# Designing a nanobody against a DUF2849 protein

The target is a DUF2849 domain-containing protein from Alphaproteobacteria.

Target sequence: MPAKSVTANRLSDGTVVYLTPGGGWSEYVREADWREDKEEQQALLERGEADVARSIVLDAYLIDVAIGEDGTPWPTRNREVIRSLGPTTRLDLGKQAELEG

Starting nanobody, numbered sequentially rather than by an antibody scheme: QLQLVESGGGLVQAGGSLRLSCTASGSTYIEGWFRQGPGKEREFVAYIIVPVGITYYADSVKGRFTISRDNAKNTLYLQMNSLKSEDTAVYYCAAHYIDGIYLKSVWGKGTRVTVSS

Predicted starting complex, target first:
């Protein structure tokens, strides 16, 4: 059963964001909170949905992630991989694709 | 455990071309090439995000090297054109793959490329 994180779109500019352990939202999926347990995943989603109700983000939902050796989440579904990369012209994408243990 | 086997290294004259291959024993999430020249640290060369086909290149190889993949053969390629003496290195194939909830890394043994002037 996969680990999951919560993603949404920032209301102000439509940017893809991820719910963090501190309760804010980050553009970087590697900063996302993630849970393996089904009930904890639901609680995480409810935290995101509260911010939908506050008009901070839109369309909060759970996504499947795999956990790297450094403990950071990586999306596994094609749509979510694409969403996590942002615009295709970013100069730092090559460094983000480097293999790390 | 997933395994990677490189091939295609050899001796080539400056300005020449060579194609490296790397066959994976299973499904991967990210595949890439790294190289280590004499007395240098290992450096990134090129990478592909397998599910979506998006590629990245180090500045030193852009326009000369092309990373590609044959999904049916589970084989990663590095086409190296306009080779220079500074491209001399052991080239390593590397990958991230998913095992349960974890994203793990694996490295090939490397293949030697020598560019003579």
């Amino acid at each position: 059963m996969p680990a999951k994180s919560v993603t949404a779109n920032r209301l102000s500019d439509g940017t893809v964001v991820y719910l963090t352990p501190g309760g804010g939202w980050s553009e970087y999926v590697r900063e996302a909170d993630w849970r393996e347990d089904k009930e904890e995943q639901q609680a995480l989603l409810e935290r995101g949905e509260a911010d939908v109700a506050r008009s901070i983000v839109l369309d909060a939902y759970l996504i499947d992630v795999a956990i790297g050796e450094d403990g950071t989440p990586w999306p596994t579904r094609n749509r979510e991989v694409i969403r996590s990369l942002g615009p295709t012209t970013r100069l730092d994408l090559g460094k983000q694709a480097e293999l790390e243990g | 455990q997933l395994q990677l086997v490189e091939s295609g290294g050899g001796l080539v004259q400056a300005g020449g071309s060579l194609r490296l291959s790397c066959t994976a024993s299973g499904s991967t999430y990210i595949e890439g090439w790294f190289r280590q020249g004499p007395g240098k640290e290992r450096e990134f060369v090129a990478y592909i995000i397998v599910p979506v086909g998006i590629t990245y290149y180090a500045d030193s190889v852009k326009g000369r090297f092309t990373i590609s993949r044959d999904n049916a053969k589970n084989t990663l390629y590095l086409q190296m054109n306009s080779l220079k003496s500074e491209d001399t290195a052991v080239y390593y194939c590397a990958a991230h793959y998913i095992d349960g909830i974890y994203l793990k890394s694996v490295w090939g043994k490397g293949t030697r490329v020598t560019v003579s002037s």

All structures and binding outcomes here are computed predictions, with no measurements behind them.

## Round 1: Pro51→Ile

What happens when isoleucine replaces proline in the binder's second binding loop?

Result: The variant is predicted to bind more tightly and becomes the working design. Pro51 only grazes target Asn78, whereas Ile51 rests against Asn78 and Val81 on a target helix and hydrogen-bonds to Asn78 through its backbone. Removing proline frees a backbone NH, which, with the added packing, probably outweighs the contacts lost at target Leu99.

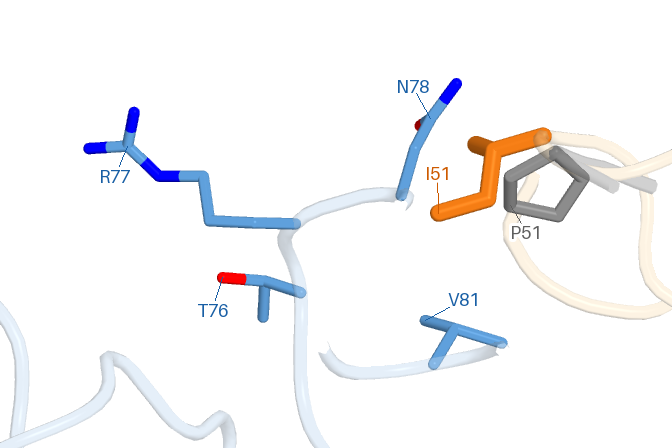
Pro51→Ile near target Asn78 and Val81, with the old side chain gray, the new one orange and target residues blue. These views use one predicted model apiece and draw its polar contacts as dashes; the text counts only contacts that most of the models share.

## Round 2: Ile51→Thr

How does a smaller, polar side chain fare here?

Result: Predicted binding is weaker, so Ile51 stays. Threonine hydrogen-bonds to target Asn78 but gives up the packing against Asn78 and Val81. A hydrogen bond alone apparently cannot replace that snug fit.

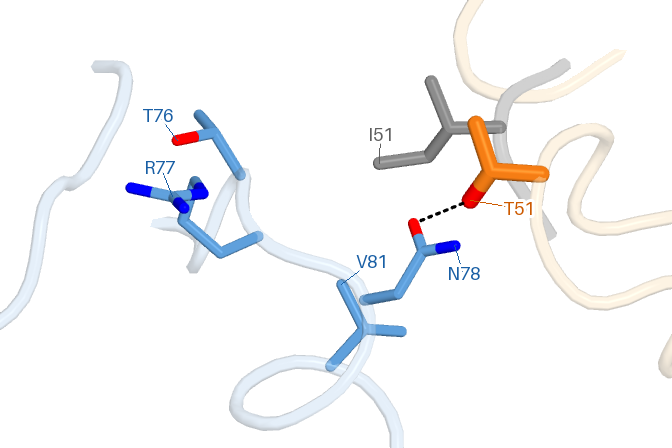
Ile51→Thr beside target Asn78 and Val81.

## Round 3: Tyr47→Leu and Leu103→Gln

What follows from placing leucine in the binder's framework and glutamine in its third loop?

Result: This pair is predicted to bind far more weakly and is dropped. Beforehand, Tyr47 has no consistent target contact, while Leu103 pairs backbone to backbone with target Ile67 and leans on Trp74. The variant cannot be placed reliably on the target. Losing a nonpolar partner for Trp74 is a plausible cause, but neither change is tested alone.

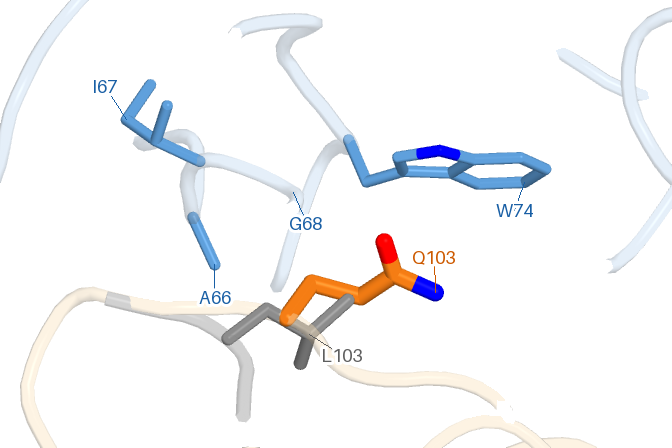
Leu103→Gln with target Ala66, Ile67, Gly68 and Trp74.

## Round 4: Ile51→Glu

What does a negative charge do at binder position 51?

Result: The design is predicted to bind far more weakly, and Ile51 remains. Glutamate merely brushes target Asn78, losing both the backbone hydrogen bond and the contact with Val81. Its carboxylate probably prefers water to this partly nonpolar helix surface.

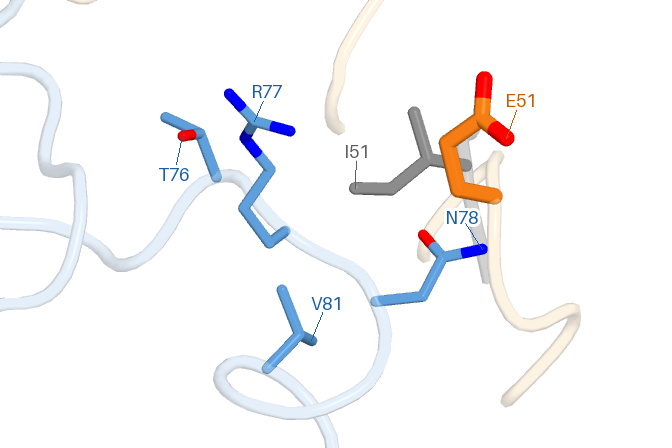
Ile51→Glu near target Asn78 and Val81.

## Round 5: His96→Pro

How does the binder respond to proline at the base of its third loop?

Result: Much weaker binding is predicted, so His96 is retained. Neither residue has a steady hold on the target, but the binder shifts, and its Tyr29 and Ile51 lose their hydrogen bonds to target Pro75 and Asn78, respectively. Proline may act indirectly, by restricting the loop's backbone.

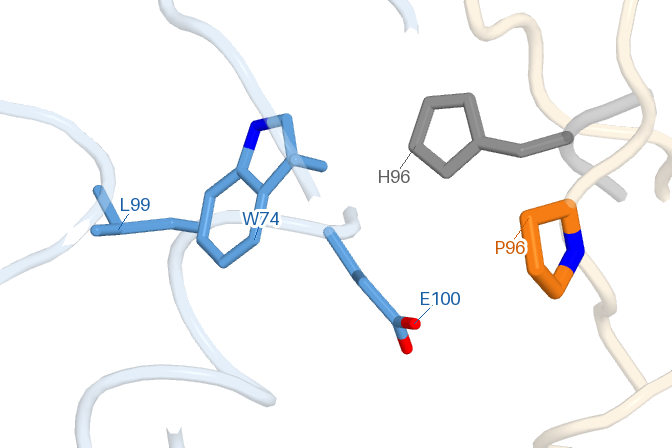
His96→Pro with target Trp74, Leu99 and Glu100.

## Round 6: Ile30→Tyr and Tyr47→Thr

What if the binder's first loop gains an aromatic ring while its framework loses one?

Result: Predicted binding is about the same, and the working design stands. Tyr30 lies against target Trp74 as isoleucine does, Thr47 just reaches target Ala97, and binder Tyr29 loses its hold on target Pro75. Both changes may be tolerated, or their effects may cancel.

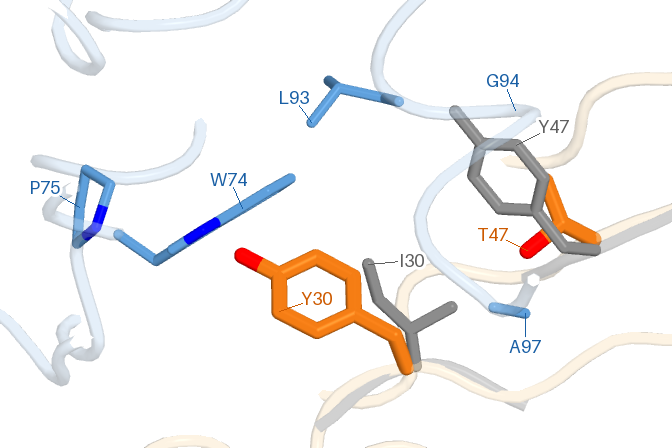
Ile30→Tyr and Tyr47→Thr near target Trp74, Pro75 and Ala97, with the old binder laid onto the new pose.

## Round 7: Leu103→Asp

How does a short, acidic side chain fare at binder position 103?

Result: The variant is predicted to bind far more weakly, so Leu103 stays. Leucine contacts target Trp74 and shares a backbone hydrogen bond with Ile67, while aspartate yields no dependable model of the complex. This single change suggests that a charge is poorly accommodated against these target strands.

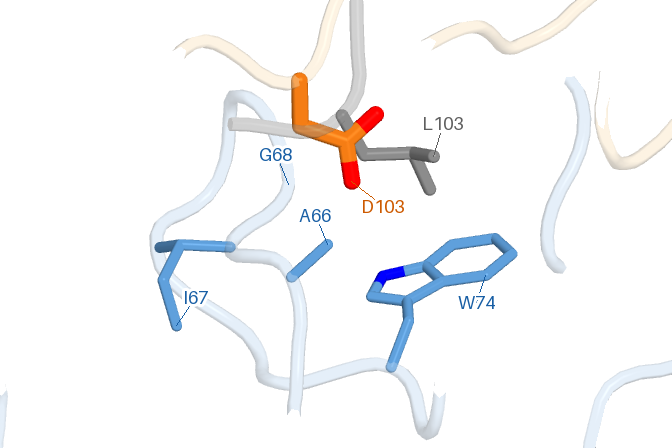
Leu103→Asp near target Ile67 and Trp74, with the variant laid onto the earlier design's pose.

## Round 8: Ile54→Val

Does trimming one carbon from this second-loop residue matter?

Result: Predicted binding is essentially unchanged, and the working design keeps Ile54. Valine settles against Leu85 on the target helix, which isoleucine only skims. Binder Ile30 and His96 also pick up contacts with target Ala97 and Leu99, respectively, but these additions bring no evident benefit.

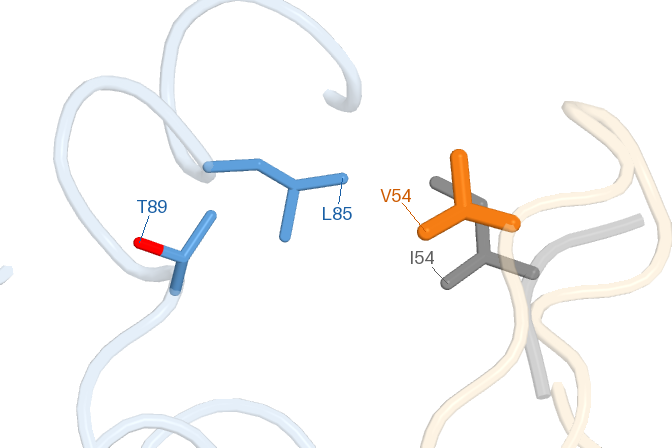
Ile54→Val beside target Leu85 and Thr89.

## Round 9: Ile51→Phe and Ile101→Leu

What happens when two binder isoleucines take other nonpolar shapes?

Result: Together they are predicted to make the nanobody bind far more weakly, and neither is kept. In the working design, Ile51 grips target Asn78 and Val81, while Ile101 touches target Pro2 and Glu36 and pairs with the Ile67 backbone. No trustworthy arrangement emerges for the variant. Phenylalanine may crowd the helix, but its effect cannot be separated from leucine's.

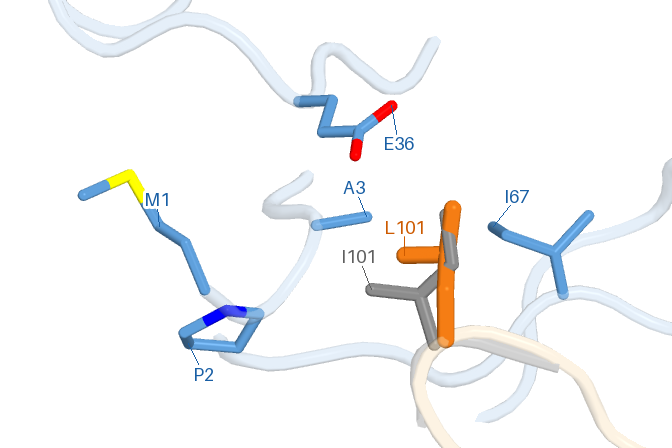
Ile101→Leu with target Pro2, Glu36 and Ile67.

## Round 10: Ile30→Glu and Ile54→Val

What does glutamate in the first loop do alongside valine at position 54?

Result: The pair is predicted to bind more tightly, and both changes enter the working design. Glu30 keeps the contact with target Trp74 and Val54 nestles against target Leu85, though binder Ile51 loses its packing with target Asn78.

Since valine alone makes little difference in round 8, the gain seems to need Glu30, by itself or in combination. Glutamate could offer its carbon stem to the ring while leaving its charge in water, but the contacts do not explain the improvement.

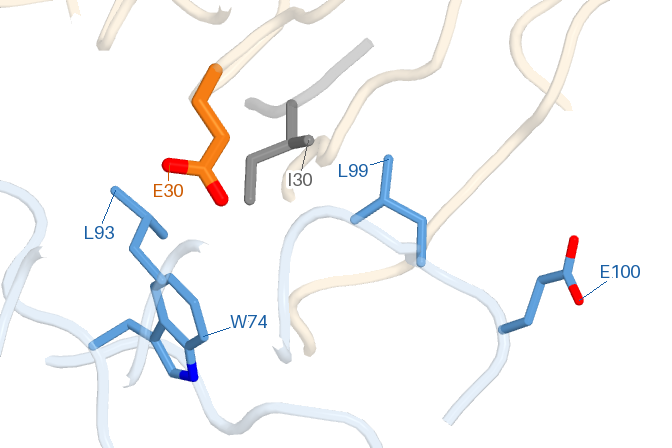
Ile30→Glu near target Trp74, Leu93 and Leu99.

## Round 11: Tyr47→Lys

How does a flexible, positively charged side chain fare at this framework position?

Result: Tighter binding is predicted, and Lys47 joins the working design. Tyr47 by now touches target Leu93, whereas lysine hydrogen-bonds to the backbone of target Lys95 and lies along Gln96. Its reach and amino group probably suit a backbone oxygen on this helical stretch. Elsewhere, binder Glu30 gains contact with target Leu99, and binder His96 bonds to the backbone of target Glu98.

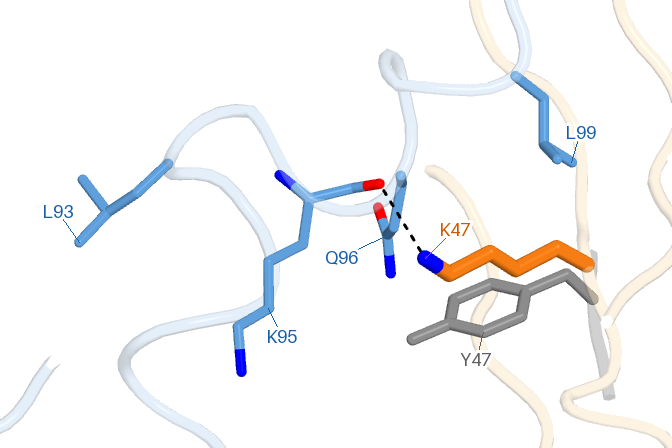
Tyr47→Lys with target Leu93, Lys95 and Gln96.

## Round 12: Tyr29→Met and Glu30→Leu

What if two neighbors in the first loop become nonpolar chains?

Result: This variant is predicted to bind more weakly and is set aside. Tyr29 rests on target Trp74 and hydrogen-bonds to the Pro75 backbone, while methionine touches target Thr76 instead. Leu30 keeps glutamate's contact with target Leu99 and adds Trp74, yet binder His96 and Trp107 lose hydrogen bonds to the target backbone. The lost bonds may outweigh the new packing, though neither change can be singled out.

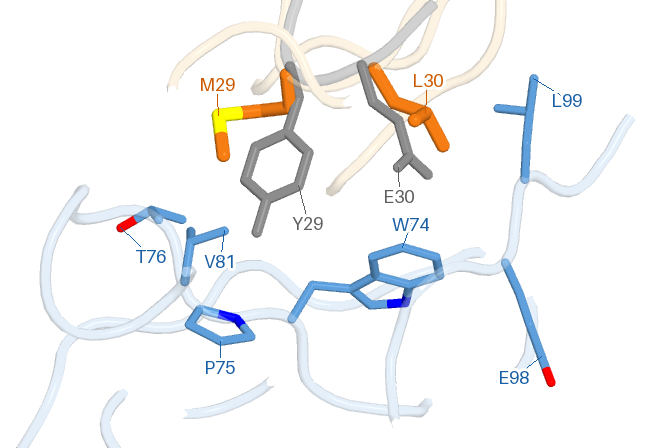
Tyr29→Met and Glu30→Leu near target Trp74, Pro75, Thr76 and Leu99.

## Round 13: Tyr29→Thr

What happens when binder position 29 keeps a hydroxyl on a shorter side chain?

Result: Predicted binding is far weaker, so Tyr29 stays. Threonine makes no lasting target contact, giving up both Trp74 and the hydrogen bond to Pro75. Binder Ile51 also loses its backbone bond to target Asn78. Tyrosine's ring likely provides both a packing surface and the length to deliver its hydroxyl.

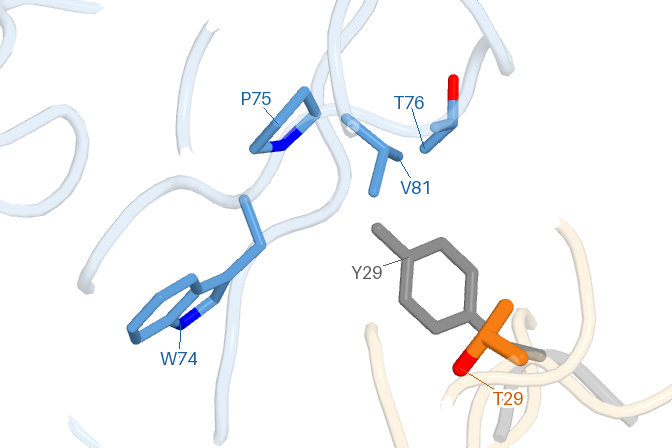
Tyr29→Thr beside target Trp74, Pro75 and Val81.

## Round 14: His96→Pro

How does proline at position 96 fare in the current working design?

Result: Again the nanobody is predicted to bind far more weakly, and His96 remains. Histidine now touches target Trp74, Glu98 and Leu99 and bonds to the Glu98 backbone, whereas proline scarcely reaches Leu99. Because proline is also costly in round 5, where histidine has no steady contact, backbone distortion is a plausible shared cause. Both times, binder Tyr29 loses its bond to target Pro75.

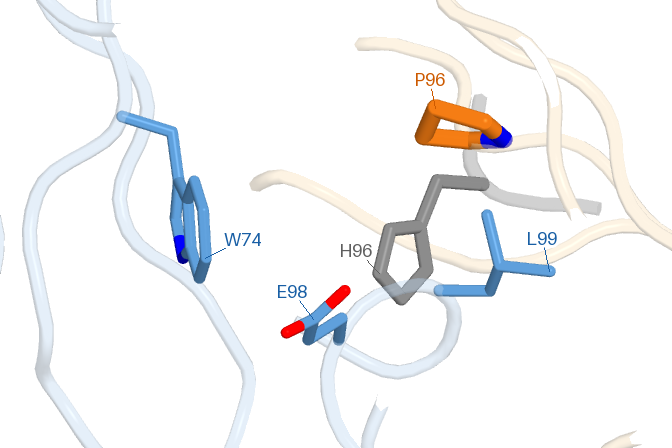
His96→Pro with target Trp74, Glu98 and Leu99.

## Round 15: Ile49→Tyr

What does an aromatic side chain do at the start of the second loop?

Result: The design is predicted to bind more weakly, so Ile49 is kept. Both residues contact target Leu85, but binder Trp107 loses its hydrogen bond to the backbone of target Leu99. The larger ring may nudge the interface, although the local contacts offer no clear explanation.

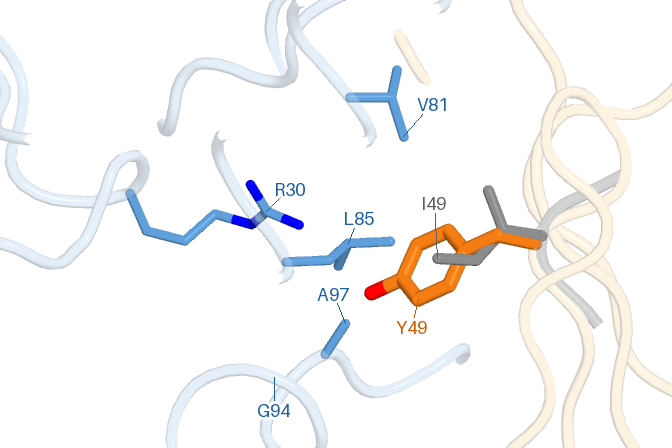
Ile49→Tyr near target Val81, Leu85 and Ala97.

## Round 16: Ile101→Met

How does an unbranched side chain fare at this third-loop position?

Result: The variant is predicted to bind about as tightly as before, and Ile101 stays. Methionine preserves the contact with target Glu36 and the backbone pairing with Ile67, although the binder shifts and sheds some contacts elsewhere. That pairing may matter more than the difference between these two side chains.

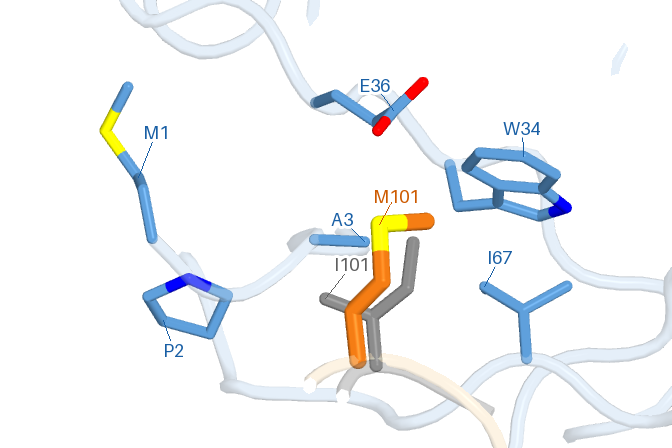
Ile101→Met with target Pro2, Glu36 and Ile67.

## The final design

The best design is the one from round 11, carrying Ile30→Glu, Tyr47→Lys, Pro51→Ile and Ile54→Val. It is predicted to bind far more tightly than the starting nanobody, with moderate confidence in the modelled interface.

Final sequence: QLQLVESGGGLVQAGGSLRLSCTASGSTYEEGWFRQGPGKEREFVAKIIVIVGVTYYADSVKGRFTISRDNAKNTLYLQMNSLKSEDTAVYYCAAHYIDGIYLKSVWGKGTRVTVSS

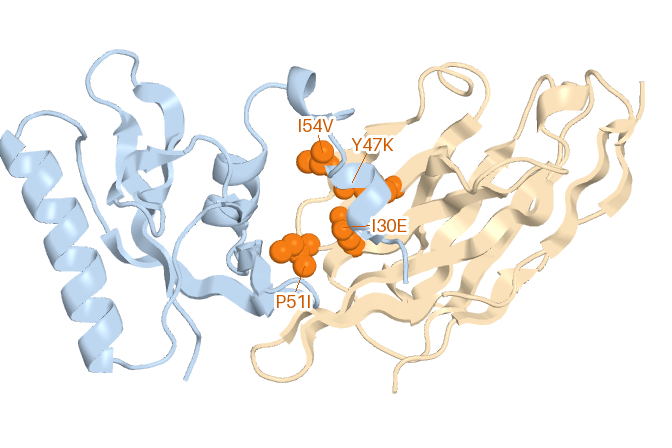
The whole final complex, with the target pale blue, the binder pale orange and side chains that differ from the start as orange spheres.

## What this target wants from a binder

Against the target helix bearing Asn78, Val81, Ile82 and Leu85, the predictions favor branched, nonpolar side chains: binder Ile49, Ile51, Val52 and Val54. Position 51 does best with both packing and a backbone free to hydrogen-bond.

Along the target strands, they favor backbone pairing with Ile67 through binder positions 101 and 103, with isoleucine or methionine at 101 and leucine at 103. Binder Tyr29 supplies a ring for target Trp74 and a hydrogen bond to Pro75.

Near the target's C-terminus, they favor residues that reach its backbone: binder Lys47, His96 and Trp107, the last never varied. Binder Glu30, favored alongside Val54, sits against target Leu99.

In the binder, the predictions disfavor proline at 96; proline, threonine or glutamate at 51; threonine at 29; aspartate at 103; and tyrosine at 49. Changes that lose only in pairs, including Leu103→Gln, Ile51→Phe and Tyr29→Met, warrant caution, but their individual effects remain unresolved.